Researcher: How does a helical minibinder grip strands where greasy and aromatic side chains lie among polar and positively charged ones? The target is a DUF736 domain-containing protein from Sphingomonadaceae.

Target sequence: MQIGRFREVGSGYAGRLQTLALDVPLRLVPAQPGKEKAPDWRVHLDDNGDGPEIGSGWTHERDGGGSFIALQIDCPTLARPLRANLVPARGEADAHVLLWSRPARSKRGE

Starting binder: DDDEEEEELYKLWNAAIDIMLELNDMLEDIERRIMRGGAPSEDLIRQYNALEEAFDQTFEYVWDLFDAMLEEDD

Folding the sequences together gives this model.
Amino acid sequence: MQIGRFREVGSGYAGRLQTLALDVPLRLVPAQPGKEKAPDWRVHLDDNGDGPEIGSGWTHERDGGGSFIALQIDCPTLARPLRANLVPARGEADAHVLLWSRPARSKRGE
Amino acid sequence: DDDEEEEELYKLWNAAIDIMLELNDMLEDIERRIMRGGAPSEDLIRQYNALEEAFDQTFEYVWDLFDAMLEEDD
Repeated sequence: MQIGRFREVGSGYAGRLQTLALDVPLRLVPAQPGKEKAPDWRVHLDDNGDGPEIGSGWTHERDGGGSFIALQIDCPTLARPLRANLVPARGEADAHVLLWSRPARSKRGE
Repeated sequence: DDDEEEEELYKLWNAAIDIMLELNDMLEDIERRIMRGGAPSEDLIRQYNALEEAFDQTFEYVWDLFDAMLEEDD
């Protein structure tokens, strides 16, 4: 399901995480280059352009253009990290949507 | 040997992402048809539910592979 909408802003992204309980502005900024597994993006609350960092992102480039970004957001008020995927929106070139699915825990396992 | 295994995980992760995105595109197409068409047919609902289940499984697989790649830190 879609839980947010973002646009390209400068060298990064800005948008909103929107759920029943949350409606918060977020910004993705390029992370410093690091190890192969290091995040490509830092996720911030977008509060006057300089909010606290609350997550990380990793880029996968698709054939034919467009970027896929795996996002993990975590803060003390979350029972577990929020995992979502930022993907290009269909039908609008500059827009991206944040996709989420509830983890499957119905099979006796936690 | 570990480098070869990490490359395999990365390739699987990328492939799973491509599949997940294709499933999402199919779901969006059906959602758009439902929003235009009033009451959807039983066959369309069945198709939607099957694709949604496949998407949920693939989404979870993408993150399982991601976790496997990160657990190999040194």

Modeller: It has to cover the greasy patches without leaving buried polar groups unpartnered. All structures and binding changes here are computed, not measured. Each variant makes swaps in the incumbent, the best binder so far, and is compared with it.

Researcher: What happens with W63K+D67N+M69D in helix 2?

Modeller: W63 lies against target A70, L71, R83 and A84, D67 forms a salt bridge with that R83, and M69 makes a backbone hydrogen bond to target K37. Predicted binding is far weaker, and the variant cannot be placed reliably. Putting lysine near the target's arginine while removing its acidic partner may cause repulsion, but no swap is isolated.

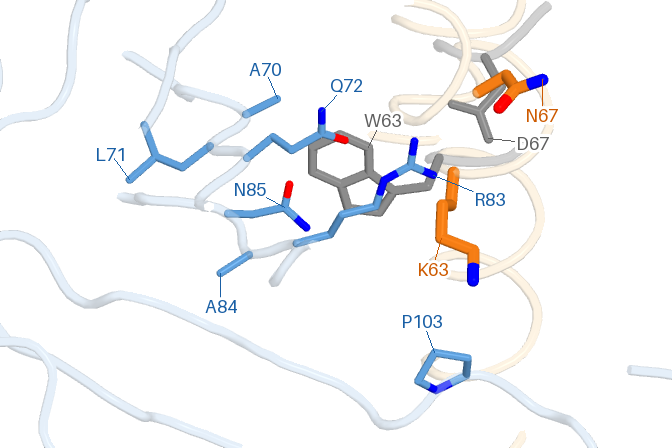
W63K and D67N are laid onto the earlier pose near target A70 and R83, with old side chains gray, new ones orange and target residues blue. Here and below, any dashes link polar atoms that lie close in one sampled model; the text goes by what most predictions agree on, which may be fewer bonds.

Researcher: And L21I+D56Q+F59M?

Modeller: L21 in helix 1 contacts target R62 and V87. In helix 2, D56 hydrogen-bonds to target S101, and F59 covers target A84, W100 and S101. Predicted binding is about the same, so the incumbent stays. I21 keeps leucine's partners, Q56 bonds to the target's R102 backbone, and M59 meets target L99, W100 and S101. These may simply trade for the contacts lost.

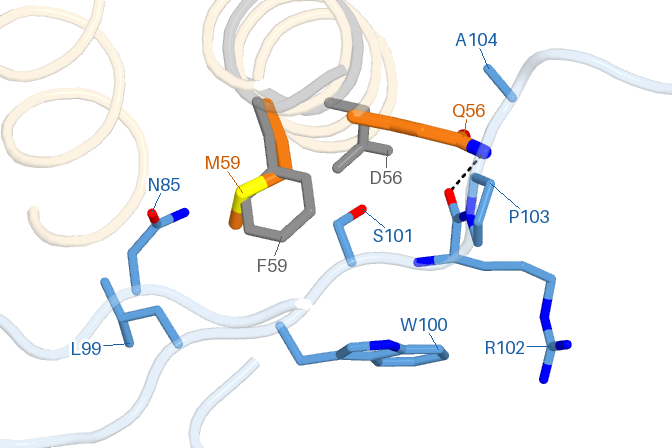
F59M and D56Q are shown with target L99, W100, S101 and R102.

Researcher: What about E72Q, in the binder's tail?

Modeller: E72 has no lasting target contact. The variant is level by the score and is not kept. Q72 finds no steady partner either, and a new contact between binder D73 and target K37 apparently adds little.

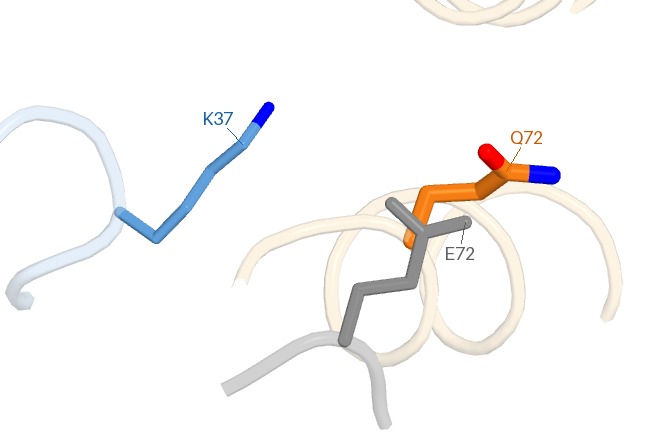
E72Q is shown with target K37.

Researcher: How does N14M fare?

Modeller: N14, in helix 1, rests against target H60 and hydrogen-bonds to it. Predicted binding is essentially unchanged, so asparagine stays. Methionine keeps the contact without the bond, suggesting that nonpolar packing can substitute here.

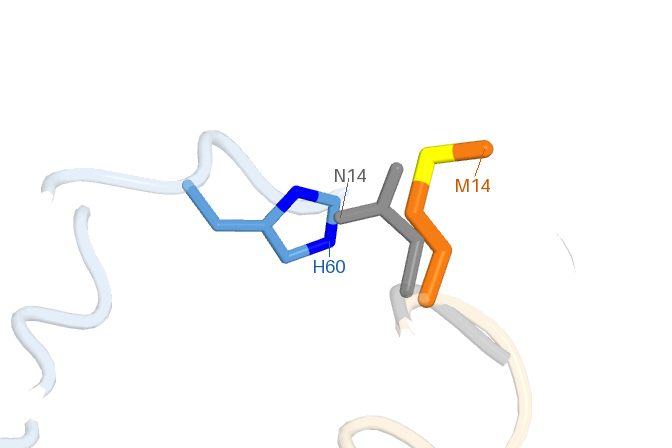
N14M is shown beside target H60.

Researcher: What does W63N do?

Modeller: It removes the large ring lying across target A70, L71, R83 and A84. This is a better predicted binder and becomes the incumbent. N63 still touches target R83 and hydrogen-bonds to target N85, so a small amide probably suits this polar spot. The pose also shifts: binder Y10 gains bonds to target E61 and D63, while binder N14 leaves target H60. That repositioning may contribute.

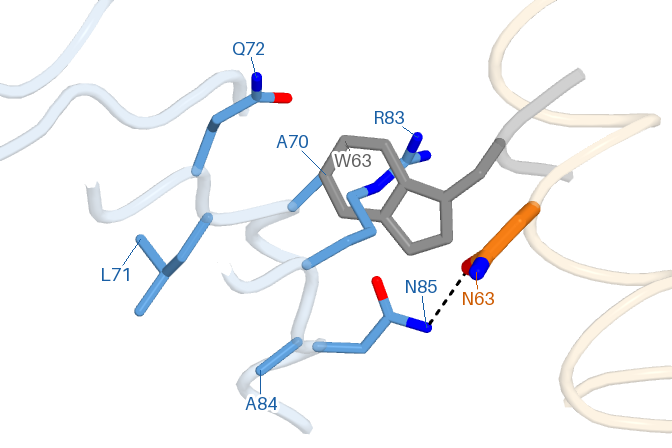
W63N is shown with target A70, R83 and N85.

Researcher: And F59H+E60N+D74Q?

Modeller: F59 now sits against target N85, L99, W100 and S101, E60 grazes target A104, and D74 in the tail pairs with target K37. Predicted binding is stronger, and all three swaps carry forward. H59 retains most of the ring's packing while hydrogen-bonding to target N85, S101 and the L99 backbone. N60 bonds to target S101 and the R102 backbone, while Q74 loses the salt bridge. Satisfying the target's polar groups plausibly explains the gain, though the credit cannot be divided.

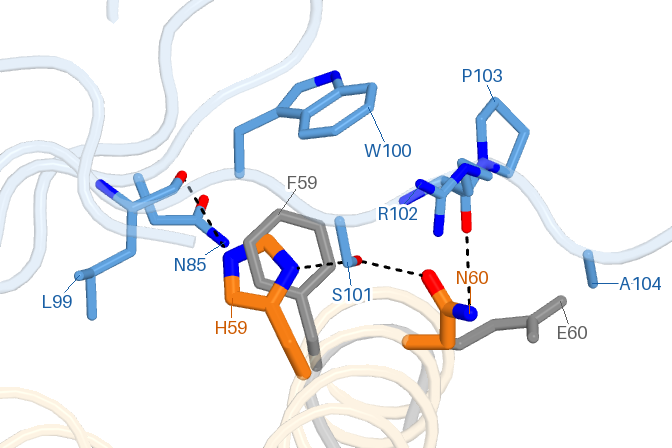
F59H and E60N are shown among target N85, L99, S101 and R102.

Researcher: What about I17L+E28V+E52M+N63Y?

Modeller: I17 contacts target R62 and F68, E28 and E52 skim target Q2 and M1 respectively, and N63 engages target R83 and N85. The variant is a much poorer predicted binder, with no dependable pose. Tyrosine may be too large to reproduce the amide's hydrogen bond, but the other swaps could also be responsible.

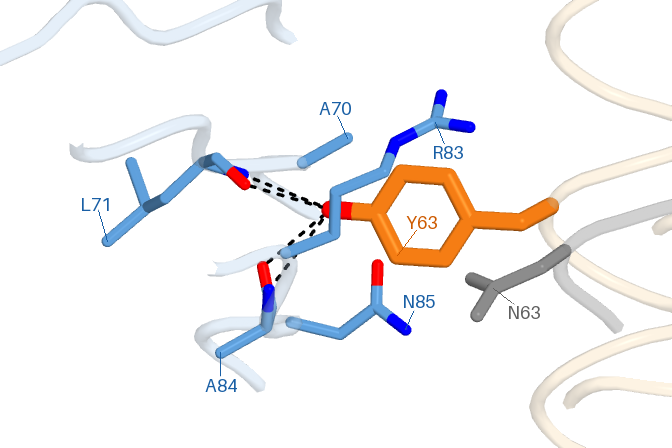
N63Y is shown with target A70, R83 and N85.

Researcher: And N14K+D18I+E52I+F55H?

Modeller: N14 hydrogen-bonds to target R62, and D18 forms a salt bridge with it. E52 brushes target M1, while F55 covers target M1 and L99. This is far inferior by the score, and its contacts cannot be trusted. Lysine might repel the arginine just as its acidic partner disappears, and histidine may suit the greasy patch less well than phenylalanine.

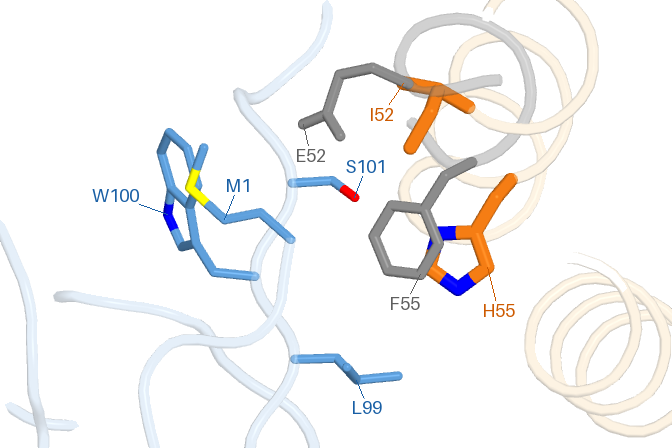
F55H and E52I are shown near target M1 and L99.

Researcher: What comes of D18W+L70S?

Modeller: D18 has that salt bridge to target R62, and L70, late in helix 2, only grazes target K37. Predicted binding is weaker. W18 makes glancing contact with target R62 and R90, and S70 remains marginal. The lost charge pair is a likely cost, although binder H59 and N60 also lose hydrogen bonds.

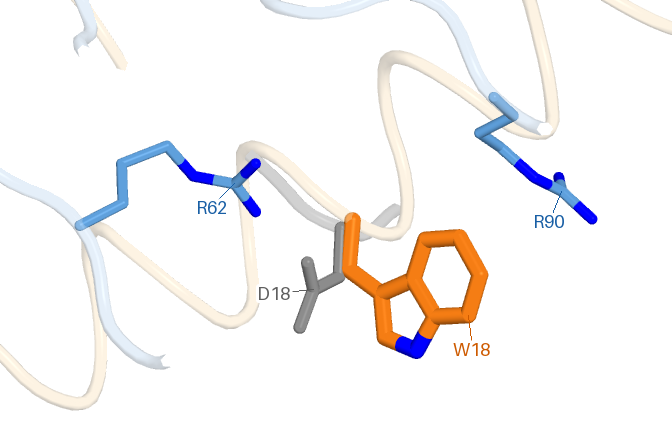
D18W is shown with target R62 and R90.

Researcher: How about E5R+L70M+E71A+E72V?

Modeller: These lie near the binder's ends, where L70 skims target K37 and the glutamates have no steady partners. The variant is superior by the score and becomes the incumbent. M70 and A71 only brush target K37, while R5 and V72 make no lasting contact, so the contacts do not explain the gain.

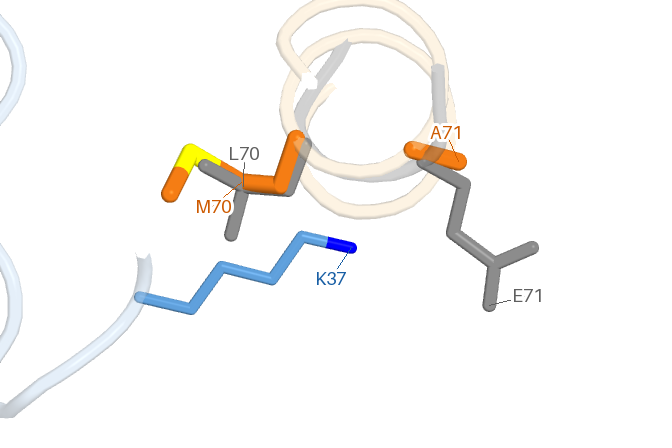
L70M and E71A are shown near target K37.

Researcher: And D18F+F55Y+N63V+F66R?

Modeller: D18 pairs with target R62, F55 covers target M1 and L99, N63 bonds to target N85, and F66 nestles among target W58, H60, F68 and A70. Predicted binding is much weaker, and no reliable arrangement emerges. Arginine in a largely nonpolar pocket could be costly, as could losing the salt bridge and hydrogen bond, but their effects are inseparable.

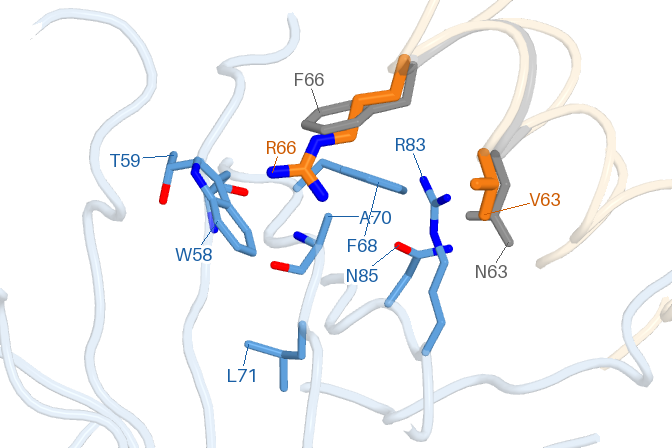
F66R and N63V are laid onto the earlier pose near target W58, F68, R83 and N85.

Researcher: What does N14V+D25N do in helix 1?

Modeller: N14 hydrogen-bonds to target R62, and D25 forms a salt bridge with target R90. The result is a better predicted binder, so both swaps stay. V14 rests against target H60, while N25 touches and hydrogen-bonds to target R90. The pose shifts, letting binder Y10 bond to target H60 and binder E6 pair with target K37, though close to the like-charged target E36. The benefit may come from either swap or from this reseating.

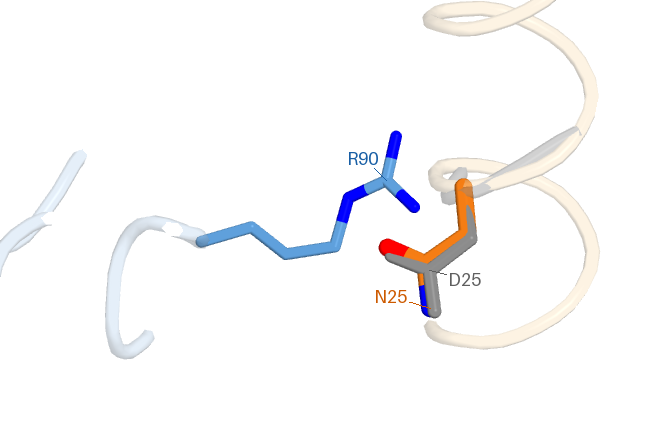
D25N is shown with target R90, the old binder laid onto the new pose.

Researcher: What about D2P+W13H+I17F?

Modeller: All are in helix 1. D2 has no steady partner, W13 covers target H60 and F68, and I17 touches that same F68. The variant is inferior by the score. P2 stays uninvolved, H13 keeps tryptophan's partners, and F17 also reaches target N85 and V87. However, binder Y10 loses its bond to target H60 and binder V14 its contact there, which may outweigh the added reach.

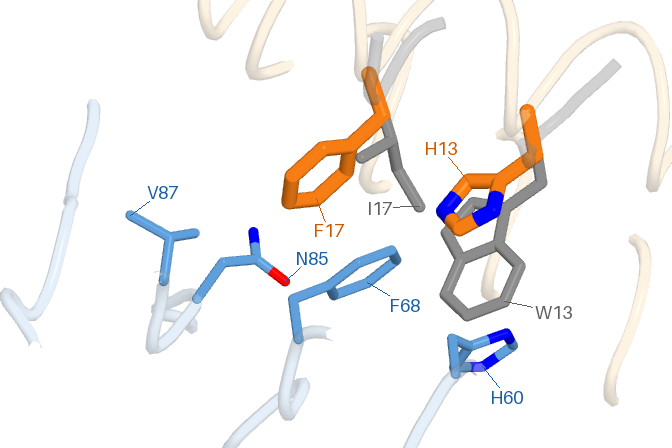
I17F and W13H are shown with target H60, F68, N85 and V87.

Researcher: And W13H+I17F+N24F?

Modeller: W13 and I17 share target F68, while N24, further along helix 1, just reaches target L99. Predicted binding is weaker. F24 lies against target V97 and L99, and F17 spreads across target R62, F68, N85 and V87. The same links to target H60 disappear, casting suspicion on the two repeated swaps.

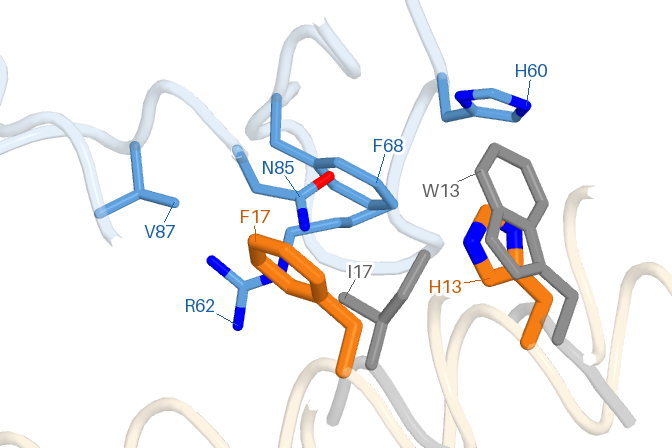
I17F and W13H are shown among target H60, R62, F68 and V87.

Researcher: What if it is just I17F+N24F?

Modeller: That replaces isoleucine against target F68 and asparagine at the edge of target L99. It is still a poorer predicted binder. F17 meets target F68, N85 and V87, and F24 meets target V97 and L99. Broader contact evidently need not mean better fit, perhaps because a ring crowds the interface.

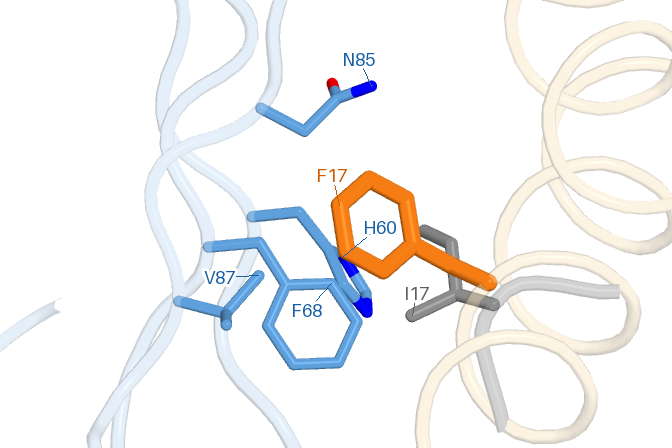
I17F is shown with target H60, F68, N85 and V87.

Researcher: And W13H alone?

Modeller: W13 spans target H60 and F68. With this single swap, predicted binding is weaker. H13 touches both, but the hydrogen bond from binder Y10 to target H60 goes, as does the salt bridge from binder E6 to target K37. Tryptophan's broader ring probably packs more fully and helps seat the helix.

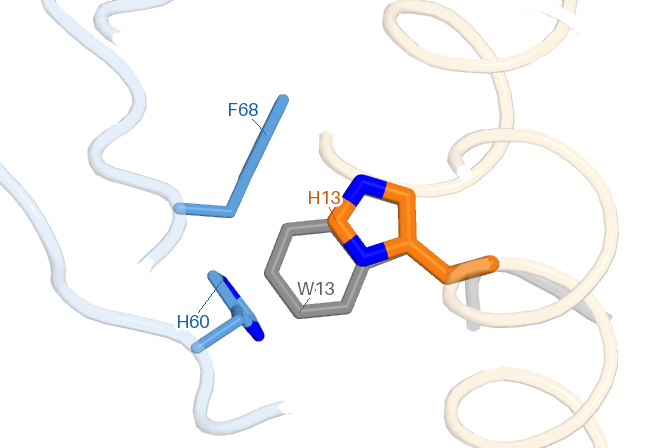
W13H is shown beside target H60 and F68.

Researcher: What about N24F alone?

Modeller: N24 has only a glancing contact with target L99. The variant is about even by the score and is not adopted. F24 settles against target V97 and L99, apparently tolerated without benefit. This points to I17F as the liability in I17F+N24F, possibly because its ring crowds the polar target N85.

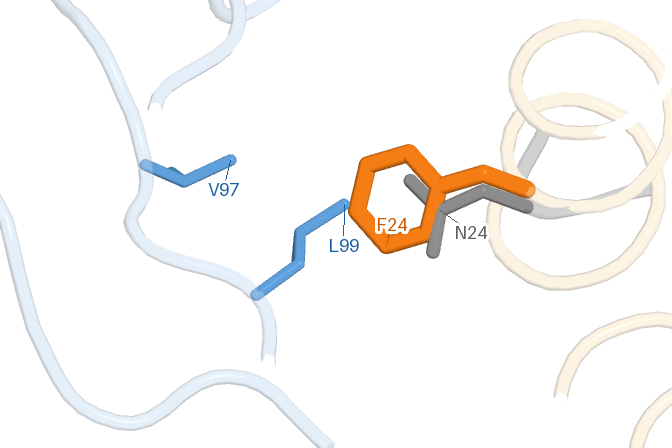
N24F is shown with target V97 and L99.

Researcher: How does W13H+I17F+Q57A fare?

Modeller: W13 covers target H60 and F68, I17 touches the latter, and Q57 in helix 2 has no steady partner. This is a poorer predicted binder. H13 gains a hydrogen bond to target H60, F17 again reaches target N85 and V87, and A57 stays uninvolved. The new bond seemingly cannot offset the smaller ring and the links lost by binder Y10, V14 and L21.

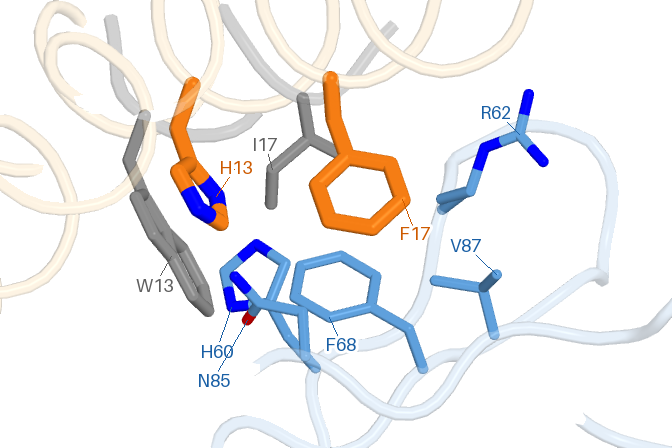
I17F and W13H are shown with target H60, R62, F68 and N85.

Researcher: And W13H+N24F?

Modeller: W13 lies over target H60 and F68, and N24 skims target L99. The pair is inferior by the score. F24 contacts target V97 and L99. H13 bonds to target H60 but leaves target F68, and binder Y10 loses its hydrogen bond. Given the single swaps, W13H is the likely cause.

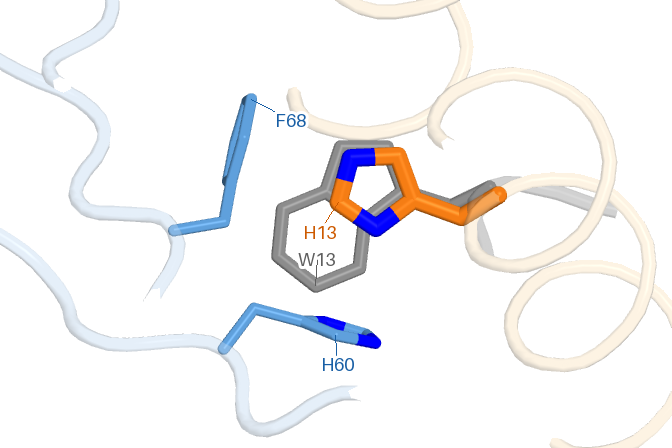
W13H is shown with target H60 and F68.

Researcher: Which design is best overall?

Modeller: The incumbent carrying E5R+N14V+D25N+F59H+E60N+W63N+L70M+E71A+E72V+D74Q. It is a far better predicted binder than the start, with a confidently modelled interface.

Final binder: DDDEREEELYKLWVAAIDIMLELNNMLEDIERRIMRGGAPSEDLIRQYNALEEAFDQTHNYVNDLFDAMMAVDQ

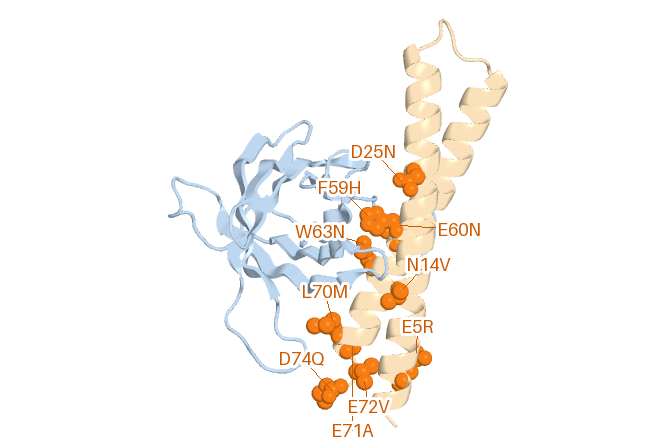
The whole final complex shows the target in pale blue and the binder in pale orange, with side chains that differ from the start as orange spheres.

Researcher: What does this target want from a binder?

Modeller: On helix 1, the predictions favor a broad aromatic at binder position 13 over target H60 and F68, with aliphatic residues at 14, 17 and 21 and Y10 bonding to that histidine. Polar partners serve the target's arginines: binder D18 for R62, and binder N25, E28 and D29 for R90.

On helix 2, they favor hydrogen-bonding side chains, H59, N60 and N63, facing target N85, S101 and the R102 backbone, although only N63's benefit is isolated. Nonpolar contacts flank these, with binder F55 on target L99 and binder F66 and M70 on target W58, while binder D67 pairs with target R83.

The predictions argue against histidine at binder position 13 and probably phenylalanine at 17. Less certainly, since the evidence comes from combined swaps, they discourage removing the acids at 18 and 67, placing lysine near the target's arginines, or putting a charge at 66.